The target is a bacterial thioesterase domain-containing protein, or possibly one domain of it.

Target sequence: MHWHETNVTVRFNEADQWGMVWYANYFAYVEVARTEVLESVDLLPNQLVDLGFIAPIIHLECDYKAPARYNQKLTVRLTLLPQDVARLVFAFEIVDAEDRTCMVRGSTHQVLLKSNGTMVYKLKGELEKRIHRLARYFEVGTMH

Starting nanobody, numbered sequentially along its chain: EVQLVESGGGLVQAGGSLRLSCVASGITIDDFLLAWYRQPPGNERDWVATIYIDELYYADSVKGRFTVSRDNAKNTLYLQMNSLEPEDTATYYCWDQDNKIWGQGTLVTVSS

Modelled complex:
Amino acid sequence: MHWHETNVTVRFNEADQWGMVWYANYFAYVEVARTEVLESVDLLPNQLVDLGFIAPIIHLECDYKAPARYNQKLTVRLTLLPQDVARLVFAFEIVDAEDRTCMVRGSTHQVLLKSNGTMVYKLKGELEKRIHRLARYFEVGTMH
Amino acid sequence: EVQLVESGGGLVQAGGSLRLSCVASGITIDDFLLAWYRQPPGNERDWVATIYIDELYYADSVKGRFTVSRDNAKNTLYLQMNSLEPEDTATYYCWDQDNKIWGQGTLVTVSS
Repeated sequence: MHWHETNVTVRFNEADQWGMVWYANYFAYVEVARTEVLESVDLLPNQLVDLGFIAPIIHLECDYKAPARYNQKLTVRLTLLPQDVARLVFAFEIVDAEDRTCMVRGSTHQVLLKSNGTMVYKLKGELEKRIHRLARYFEVGTMH
Repeated sequence: EVQLVESGGGLVQAGGSLRLSCVASGITIDDFLLAWYRQPPGNERDWVATIYIDELYYADSVKGRFTVSRDNAKNTLYLQMNSLEPEDTATYYCWDQDNKIWGQGTLVTVSS
């Protein structure tokens, strides 16, 4: 199991009137990391739709530890939590790229649905194979 | 320097309960991504439960029977195991994702 890491730099338009990254923009940084991983296992939104599925966000958690500011270099750390149903739960941490001070921590929760909106109760076929590749990327690869 | 030490394992009858502890030393485990894994005899390690911040996650096989918790004052991760079944027999390990360390393990044997 490991954290996927990617670097982002806070842009001018991402800070609010208090000079701090607007609370919602942290999820855009998380999206950068999530997209990199999903692309590597062929689970980008368009690829998922091509398989007949969608994966909407249904829940977000974020704990704001310290503010990030314009031109700050950040590292987005992302991992996949184990789960027993057709959900994707990513844990994330956004840290200062230099001193690793935690800015925010949290999770994003996606549910897997068929394109008609009905529940996926059991993973099958190509979707199962790609989800398994995703899980393998984040599984503790050093578990003996 | 940094260690995780599990305890509380033992022999128990089916239907019984045990509470496992994982004491951390050399680090403070507040808000860390911590997990319990188990390794049945002759098998690979399986995920059991995860705690991250206030979020709790469980494998299907243990939902409703096991509870993971953390006591920050004691720097300790717990696994409360109720309604134990013979298939719960395994060595239980705690895992710290932030520091990438395993505990030494504690053996749980559930007899029928």

All structures and outcomes described here are computed predictions, and none has been confirmed by experiment.

## Variant 1: Y52->W

Binder Y52, in CDR2, lies against target A91 and G106 and hydrogen-bonds to the backbone of target F92. With tryptophan in its place, predicted affinity increases, and the edit is kept.

W52 still meets target A91, reaches W3 and R105, and moves its hydrogen bond to the G106 backbone. The broader indole probably covers more of these strands while still offering a hydrogen-bond donor.

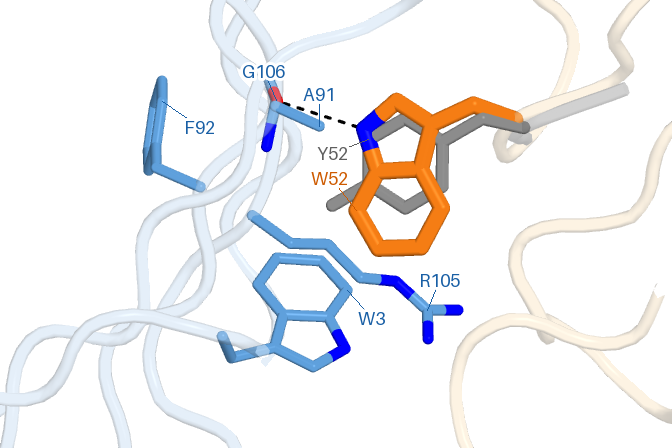
Y52->W, with the old side chain in gray, the new one in orange, and target W3, A91, F92, R105 and G106 in blue. These views use one predicted model apiece and draw its polar contacts as dashes; the description keeps to bonds found in a majority of the models.

## Variant 2: I53->H, K100->R

Binder I53 in CDR2 rests on target R105, while K100 in CDR3 touches target M1 and H2 and hydrogen-bonds to the M1 backbone. Predicted affinity decreases relative to the best design so far, and both edits are dropped.

H53 stays on target R105, and R100 trades the target's N-terminus for a salt bridge with its E139. Binder D31 loses a salt bridge to target R105, and W52 its backbone hydrogen bond. These losses may outweigh the new charge pair, though neither edit can be singled out.

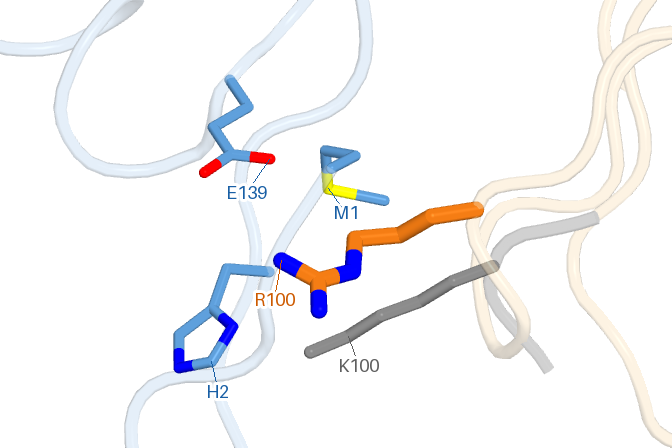
K100->R with target M1, H2 and E139.

## Variant 3: D54->R

Binder D54 sits in CDR2 without a consistent partner on the target. Reversing its charge leaves predicted affinity essentially unchanged, so the best design so far stands.

R54 forms a salt bridge with target D63. An exposed ion pair may gain little more than it costs to shed the water around it.

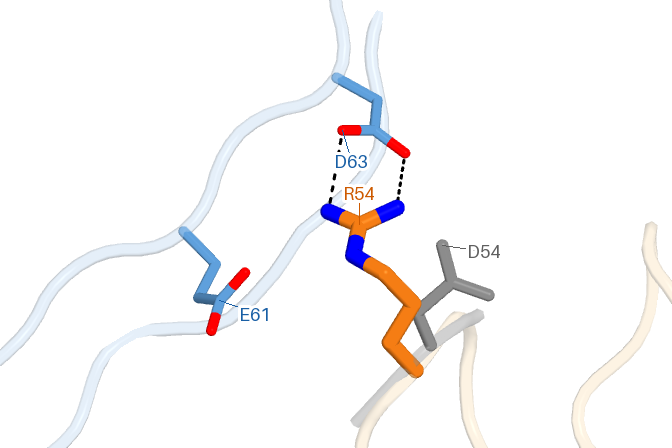
D54->R with target E61 and D63.

## Variant 4: W52->L, E55->N, Y57->D

In CDR2, W52 contacts target W3, A91, R105 and G106. Binder E55 lies against target E61 and hydrogen-bonds to S107, while binder Y57 covers target L81, V89 and H109, with a hydrogen bond to the last. Predicted affinity decreases sharply, and the edits are discarded.

The binder can no longer be placed reliably, so its new contacts are unknown. Removing two aromatic rings and bringing a carboxylate to a largely hydrophobic patch are plausible causes.

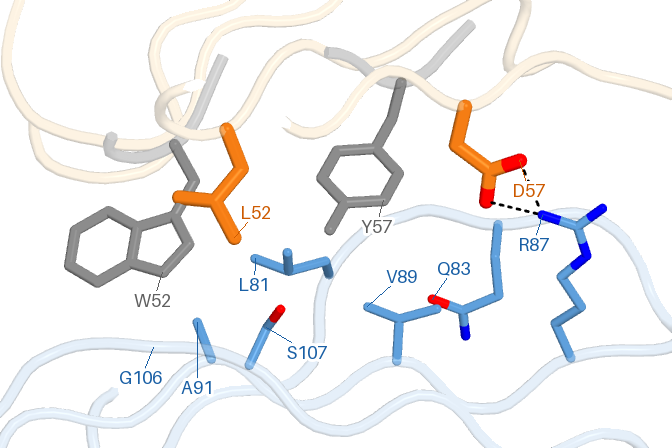
W52->L and Y57->D with target L81, V89, A91, G106 and S107.

## Variant 5: T50->A, I53->L, E55->Y

Also in CDR2, T50 grazes target L81 and P82, I53 leans on target R105, and E55 meets target E61 and S107. The result is a large decrease in predicted affinity, and nothing is carried forward.

The modelled arrangement is too uncertain to interpret. Tyrosine may be too bulky for the polar site at position 55, but the edits' effects cannot be separated.

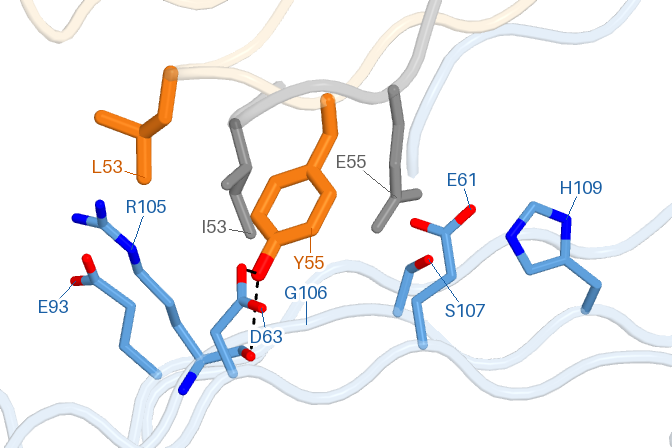
E55->Y and I53->L with target E61, D63, R105, S107 and H109.

## Variant 6: T50->A

Here binder T50, with its marginal contact to target L81 and P82, is edited alone. Predicted affinity decreases, so threonine stays.

A50 makes no lasting contact with the target. Threonine may fill the edge of the interface or, being beta-branched, steady its own strand. The loss is smaller than in variant 5, suggesting that the other edits there add a cost.

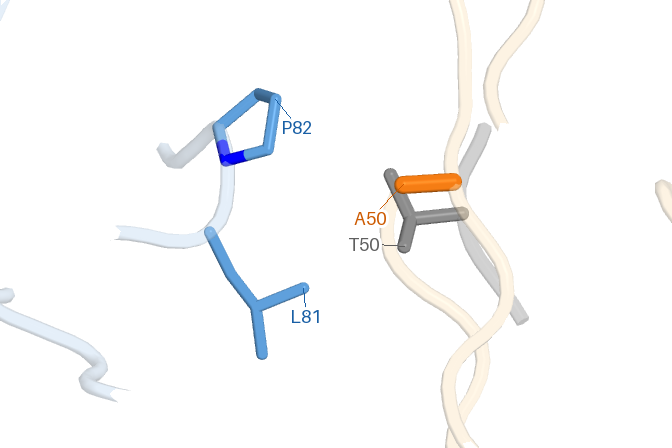
T50->A with target L81 and P82.

## Variant 7: Q97->H

In the best design so far, Q97 of CDR3 touches target M1 and hydrogen-bonds to target T79. Histidine increases predicted affinity and is carried forward.

H97 preserves the hydrogen bond and settles against target H2, W3 and T79. Its ring probably supplies a flat, less flexible contact surface without giving up glutamine's polar role.

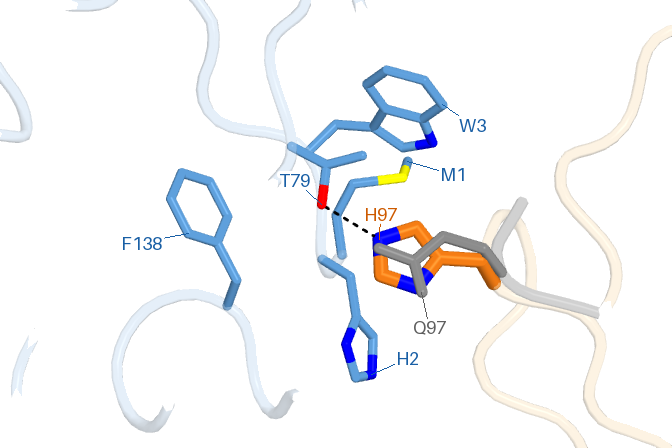
Q97->H with target M1, H2, W3, T79 and F138.

## Variant 8: D30->E, Y57->F, D98->H

Binder D30 in CDR1 has no regular partner, Y57 covers target L81, V89 and H109 and hydrogen-bonds to the last, and D98 in CDR3 forms a salt bridge with target R77. Together the edits increase predicted affinity, and all three are kept.

E30 gains a backbone hydrogen bond with target R105. F57 covers the same patch as tyrosine without the hydrogen bond, and binder E55 now bonds to target H109 instead. H98 leaves target R77 to lie against W3 and E93, hydrogen-bonding to the latter. The new contacts appear to outweigh those surrendered, but the gain belongs to the edits as a group.

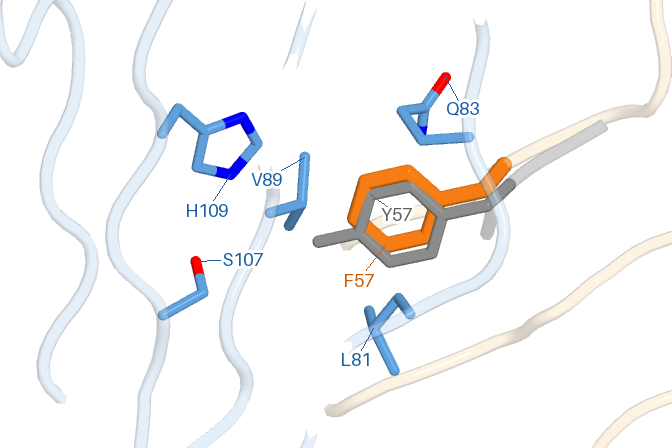
Y57->F with target L81, Q83, V89, S107 and H109.

## Variant 9: L33->V

Binder L33, in CDR1, nestles against target W3 and L81. Shortening it decreases predicted affinity greatly, and leucine is retained.

V33 touches the same residues, but binder H97 loses target W3, binder W95 loses target M1, and E30 loses its backbone hydrogen bond. Leucine's length and shape may set the spacing on which these other contacts depend.

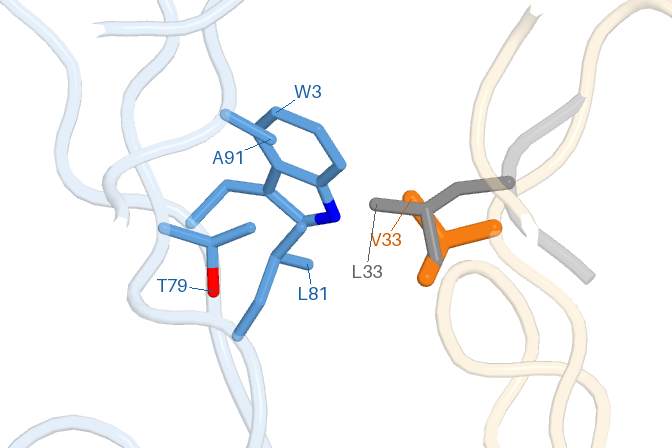
L33->V with target W3, T79, L81 and A91.

## Variant 10: L33->I, E55->N, F57->L

Binder L33 meets target W3 and L81, and F57 covers target L81, V89 and H109. Binder E55 hydrogen-bonds to target S107 and H109 beside the like-charged E61. Predicted affinity decreases, and the variant is set aside.

I33 adds target A91, and N55 keeps the old hydrogen bonds while adding one to target E61. L57, however, no longer reaches target H109. The missing ring or the altered branching at position 33 may outweigh the relief of charge repulsion.

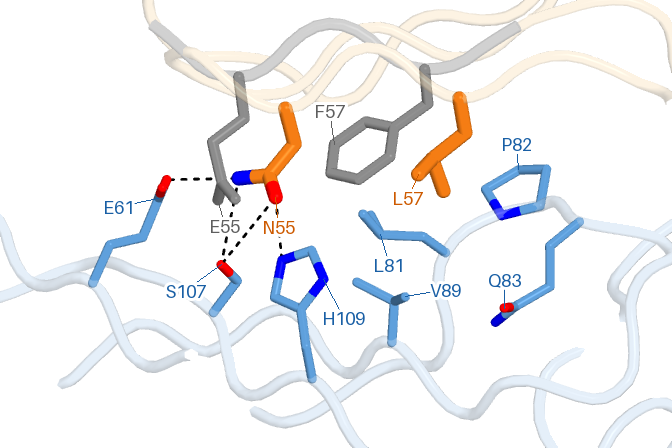
E55->N and F57->L with target E61, L81, V89, S107 and H109.

## Variant 11: F57->I

The ring of binder F57 spans target L81, V89 and H109. With isoleucine there, predicted affinity decreases steeply, so phenylalanine remains.

I57 reaches only target L81. Hydrophobicity alone seems insufficient, probably because it takes a broad, flat side chain to bridge this patch.

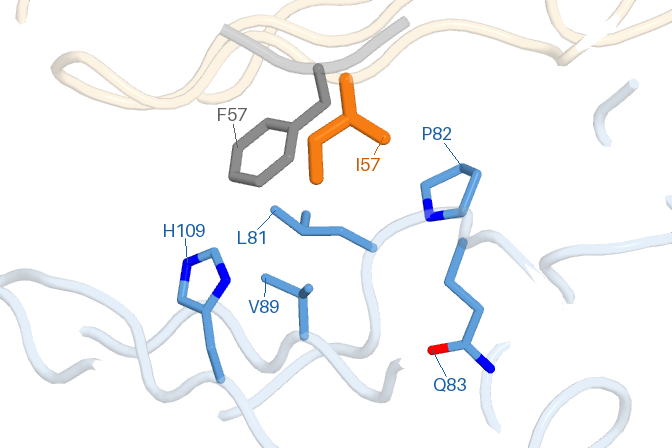
F57->I with target L81, P82, Q83, V89 and H109.

## Variant 12: W52->H, F57->Y, H98->T

Binder W52 lies against target A91, E93 and R105 and bonds to the G106 backbone. F57 covers target L81, V89 and H109, and binder H98 engages target W3 and E93. A large decrease in predicted affinity follows, and none of the edits is kept.

H52 touches only target A91 and G106, without the hydrogen bond, and T98 merely brushes target W3 and R77. Y57 regains its bond to target H109. The smaller side chains at 52 and 98 both lose target E93, which may explain much of the decline.

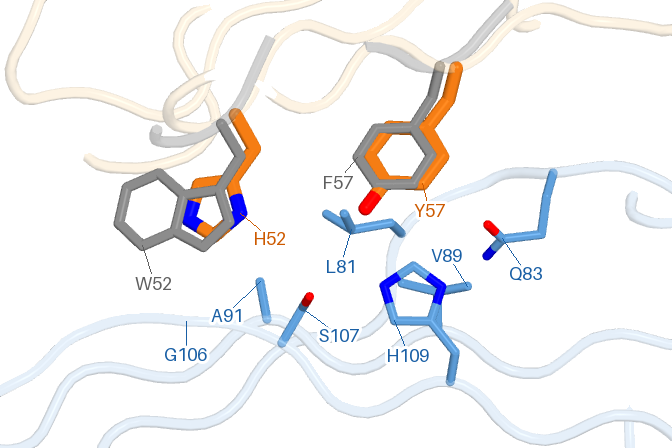
F57->Y and W52->H with target L81, V89, A91, G106 and H109.

## Variant 13: F32->Q, H97->L

Binder F32 in CDR1 has no persistent target contact. H97 sits against target M1, W3 and T79, with a hydrogen bond to T79 and a backbone one to W3. Predicted affinity decreases strongly, and the best design so far is unchanged.

L97 keeps these neighbours and adds target H2, but the hydrogen bonds disappear, and binder L33 loses target W3. The site probably favors a polar ring. Q32 has no steady partner either, yet could contribute by disturbing the loop's internal packing.

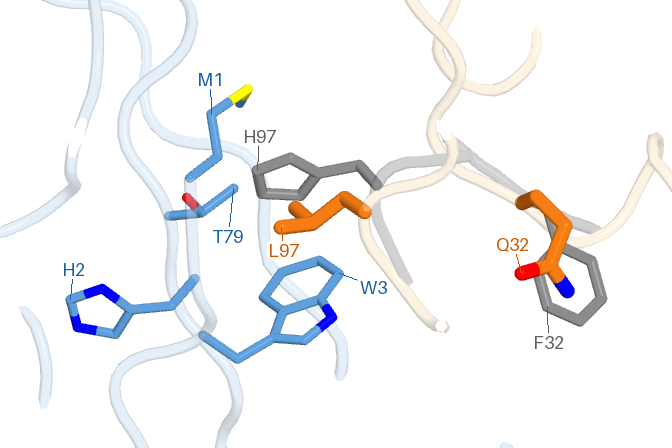
H97->L and F32->Q with target M1, H2, W3 and T79.

## Variant 14: F57->Y, H97->L, K100->E

Binder F57 covers target L81, V89 and H109, H97 engages target M1, W3 and T79, and K100 now only skims target M1 and H2. This combination greatly decreases predicted affinity and is dropped.

No dependable binding geometry emerges, so contacts cannot explain the result. H97->L is shared with variant 13, which casts suspicion on it without isolating it.

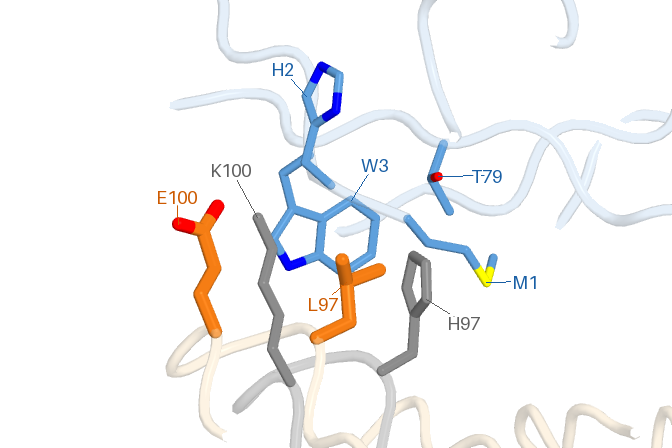
H97->L and K100->E with target M1, H2, W3 and T79.

## Variant 15: D31->N, I53->P, K100->N

Binder D31 in CDR1 forms a salt bridge with target R105, I53 rests on target D63 and R105, and K100 lightly touches target M1 and H2. Predicted affinity decreases sharply, and the edits are left behind.

The binder's placement becomes uncertain. Asparagine removes the charge that pairs with target R105, and proline may distort CDR2, so either could contribute.

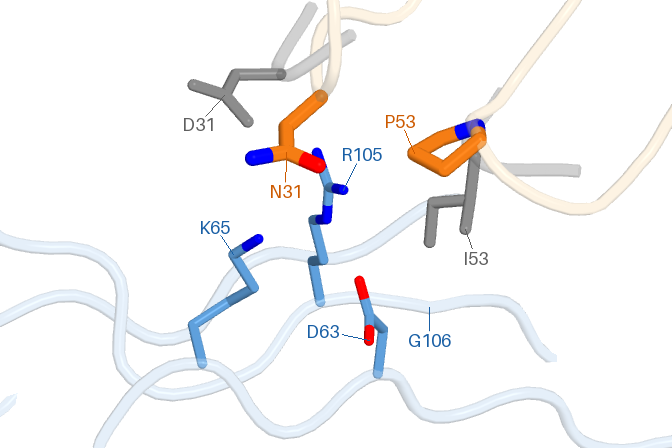
I53->P and D31->N, with the variant laid onto the earlier design's pose, beside target D63, K65, R105 and G106.

## Variant 16: F32->H, L33->F

Of these CDR1 neighbours, F32 lacks a stable target contact and L33 meets target W3 and L81. Predicted affinity decreases by a wide margin, and neither edit is retained.

H32 remains unengaged, while F33 additionally reaches target M1, T79 and A91. Binder W95 loses target M1, and binder K63 loses a salt bridge with target D84. The larger ring may crowd the interface despite touching more of it, although replacing F32, as in variant 13, could also be costly.

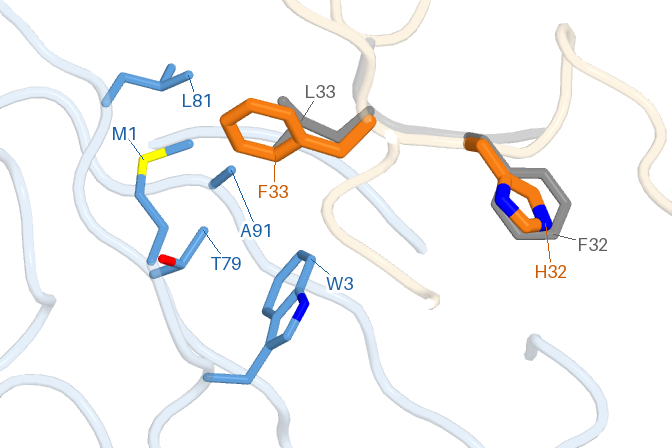
L33->F and F32->H with target M1, W3, T79, L81 and A91.

## Variant 17: D54->R, K100->Q

Binder D54 has no consistent partner, and K100 makes only glancing contact with target M1 and H2. Predicted affinity increases, and both edits are carried forward.

R54 forms salt bridges with target E61 and D63, and Q100 hydrogen-bonds to the backbone of target M1. These plausibly outweigh the loss of binder E30's backbone hydrogen bond and binder K63's salt bridge. D54->R alone makes little difference in variant 3, but the rest of the design has since changed, so the gain cannot be assigned to K100->Q.

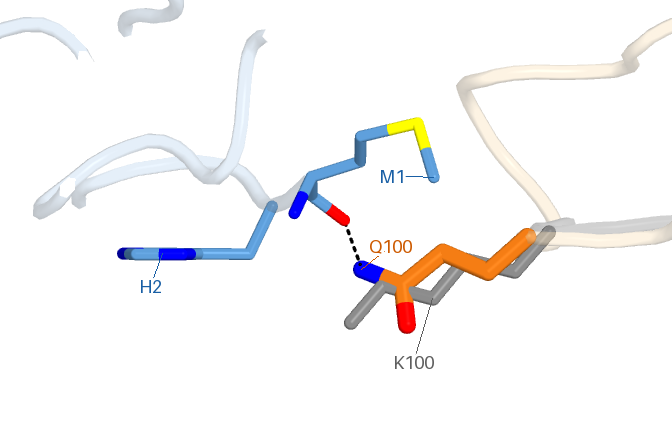
K100->Q with target M1 and H2.

## Variant 18: E55->S

Binder E55 hydrogen-bonds to target S107 and H109 while lying against the negatively charged target E61. Serine decreases predicted affinity, and glutamate stays.

S55 bonds to target E61 but loses S107 and H109. Glutamate's reach to those partners appears to be worth more than removing the like-charge pair.

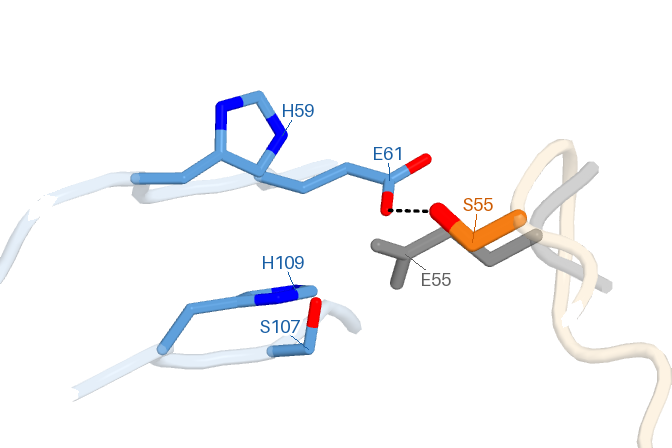
E55->S with target H59, E61, S107 and H109.

## The resulting design

The best design overall is variant 17, which carries D30->E, Y52->W, D54->R, Y57->F, Q97->H, D98->H and K100->Q. Its predicted affinity is far higher than that of the starting nanobody, and its interface is modelled with confidence.

Final sequence: EVQLVESGGGLVQAGGSLRLSCVASGITIEDFLLAWYRQPPGNERDWVATIWIRELFYADSVKGRFTVSRDNAKNTLYLQMNSLEPEDTATYYCWDHHNQIWGQGTLVTVSS

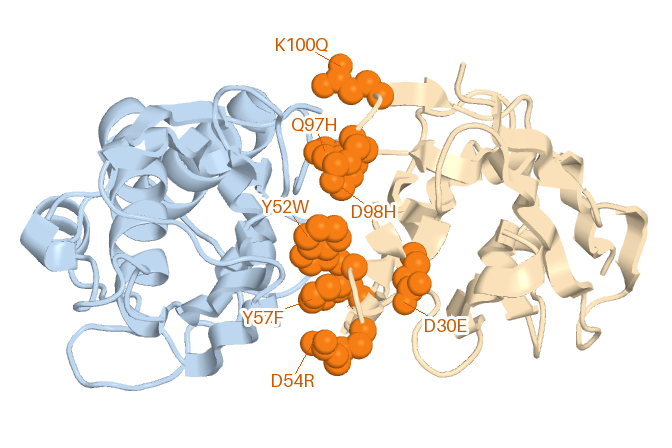
The whole final complex, with the target in pale blue, the binder in pale orange and the side chains that differ from the start as orange spheres.

The predictions favor a binder that lays aromatic rings across the target's strands and N-terminus. Tryptophan at 52 covers target A91, E93 and R105 and bonds to the G106 backbone, while phenylalanine at 57 spans target L81, V89 and H109. Histidines at 97 and 98 both meet target W3 and hydrogen-bond to T79 and E93 respectively, though only the one at 97 is tested alone. Leucine is the preferred fit at 33, against target W3 and L81, and threonine is favored over alanine at 50.

Around this core, the predictions favor a polar side chain at 55 that reaches target S107 and H109. With less certainty, because the evidence comes from combined edits, they also favor binder D31 and I53 against target R105, R54 facing target E61 and D63, Q100 at target M1, and an unchanged binder F32.

The changes to avoid, by these predictions, are shrinking or removing the rings at 52 and 57, altering the size of residue 33, and giving up the hydrogen bonds at 55 or 97 for charge relief or extra hydrophobic contact.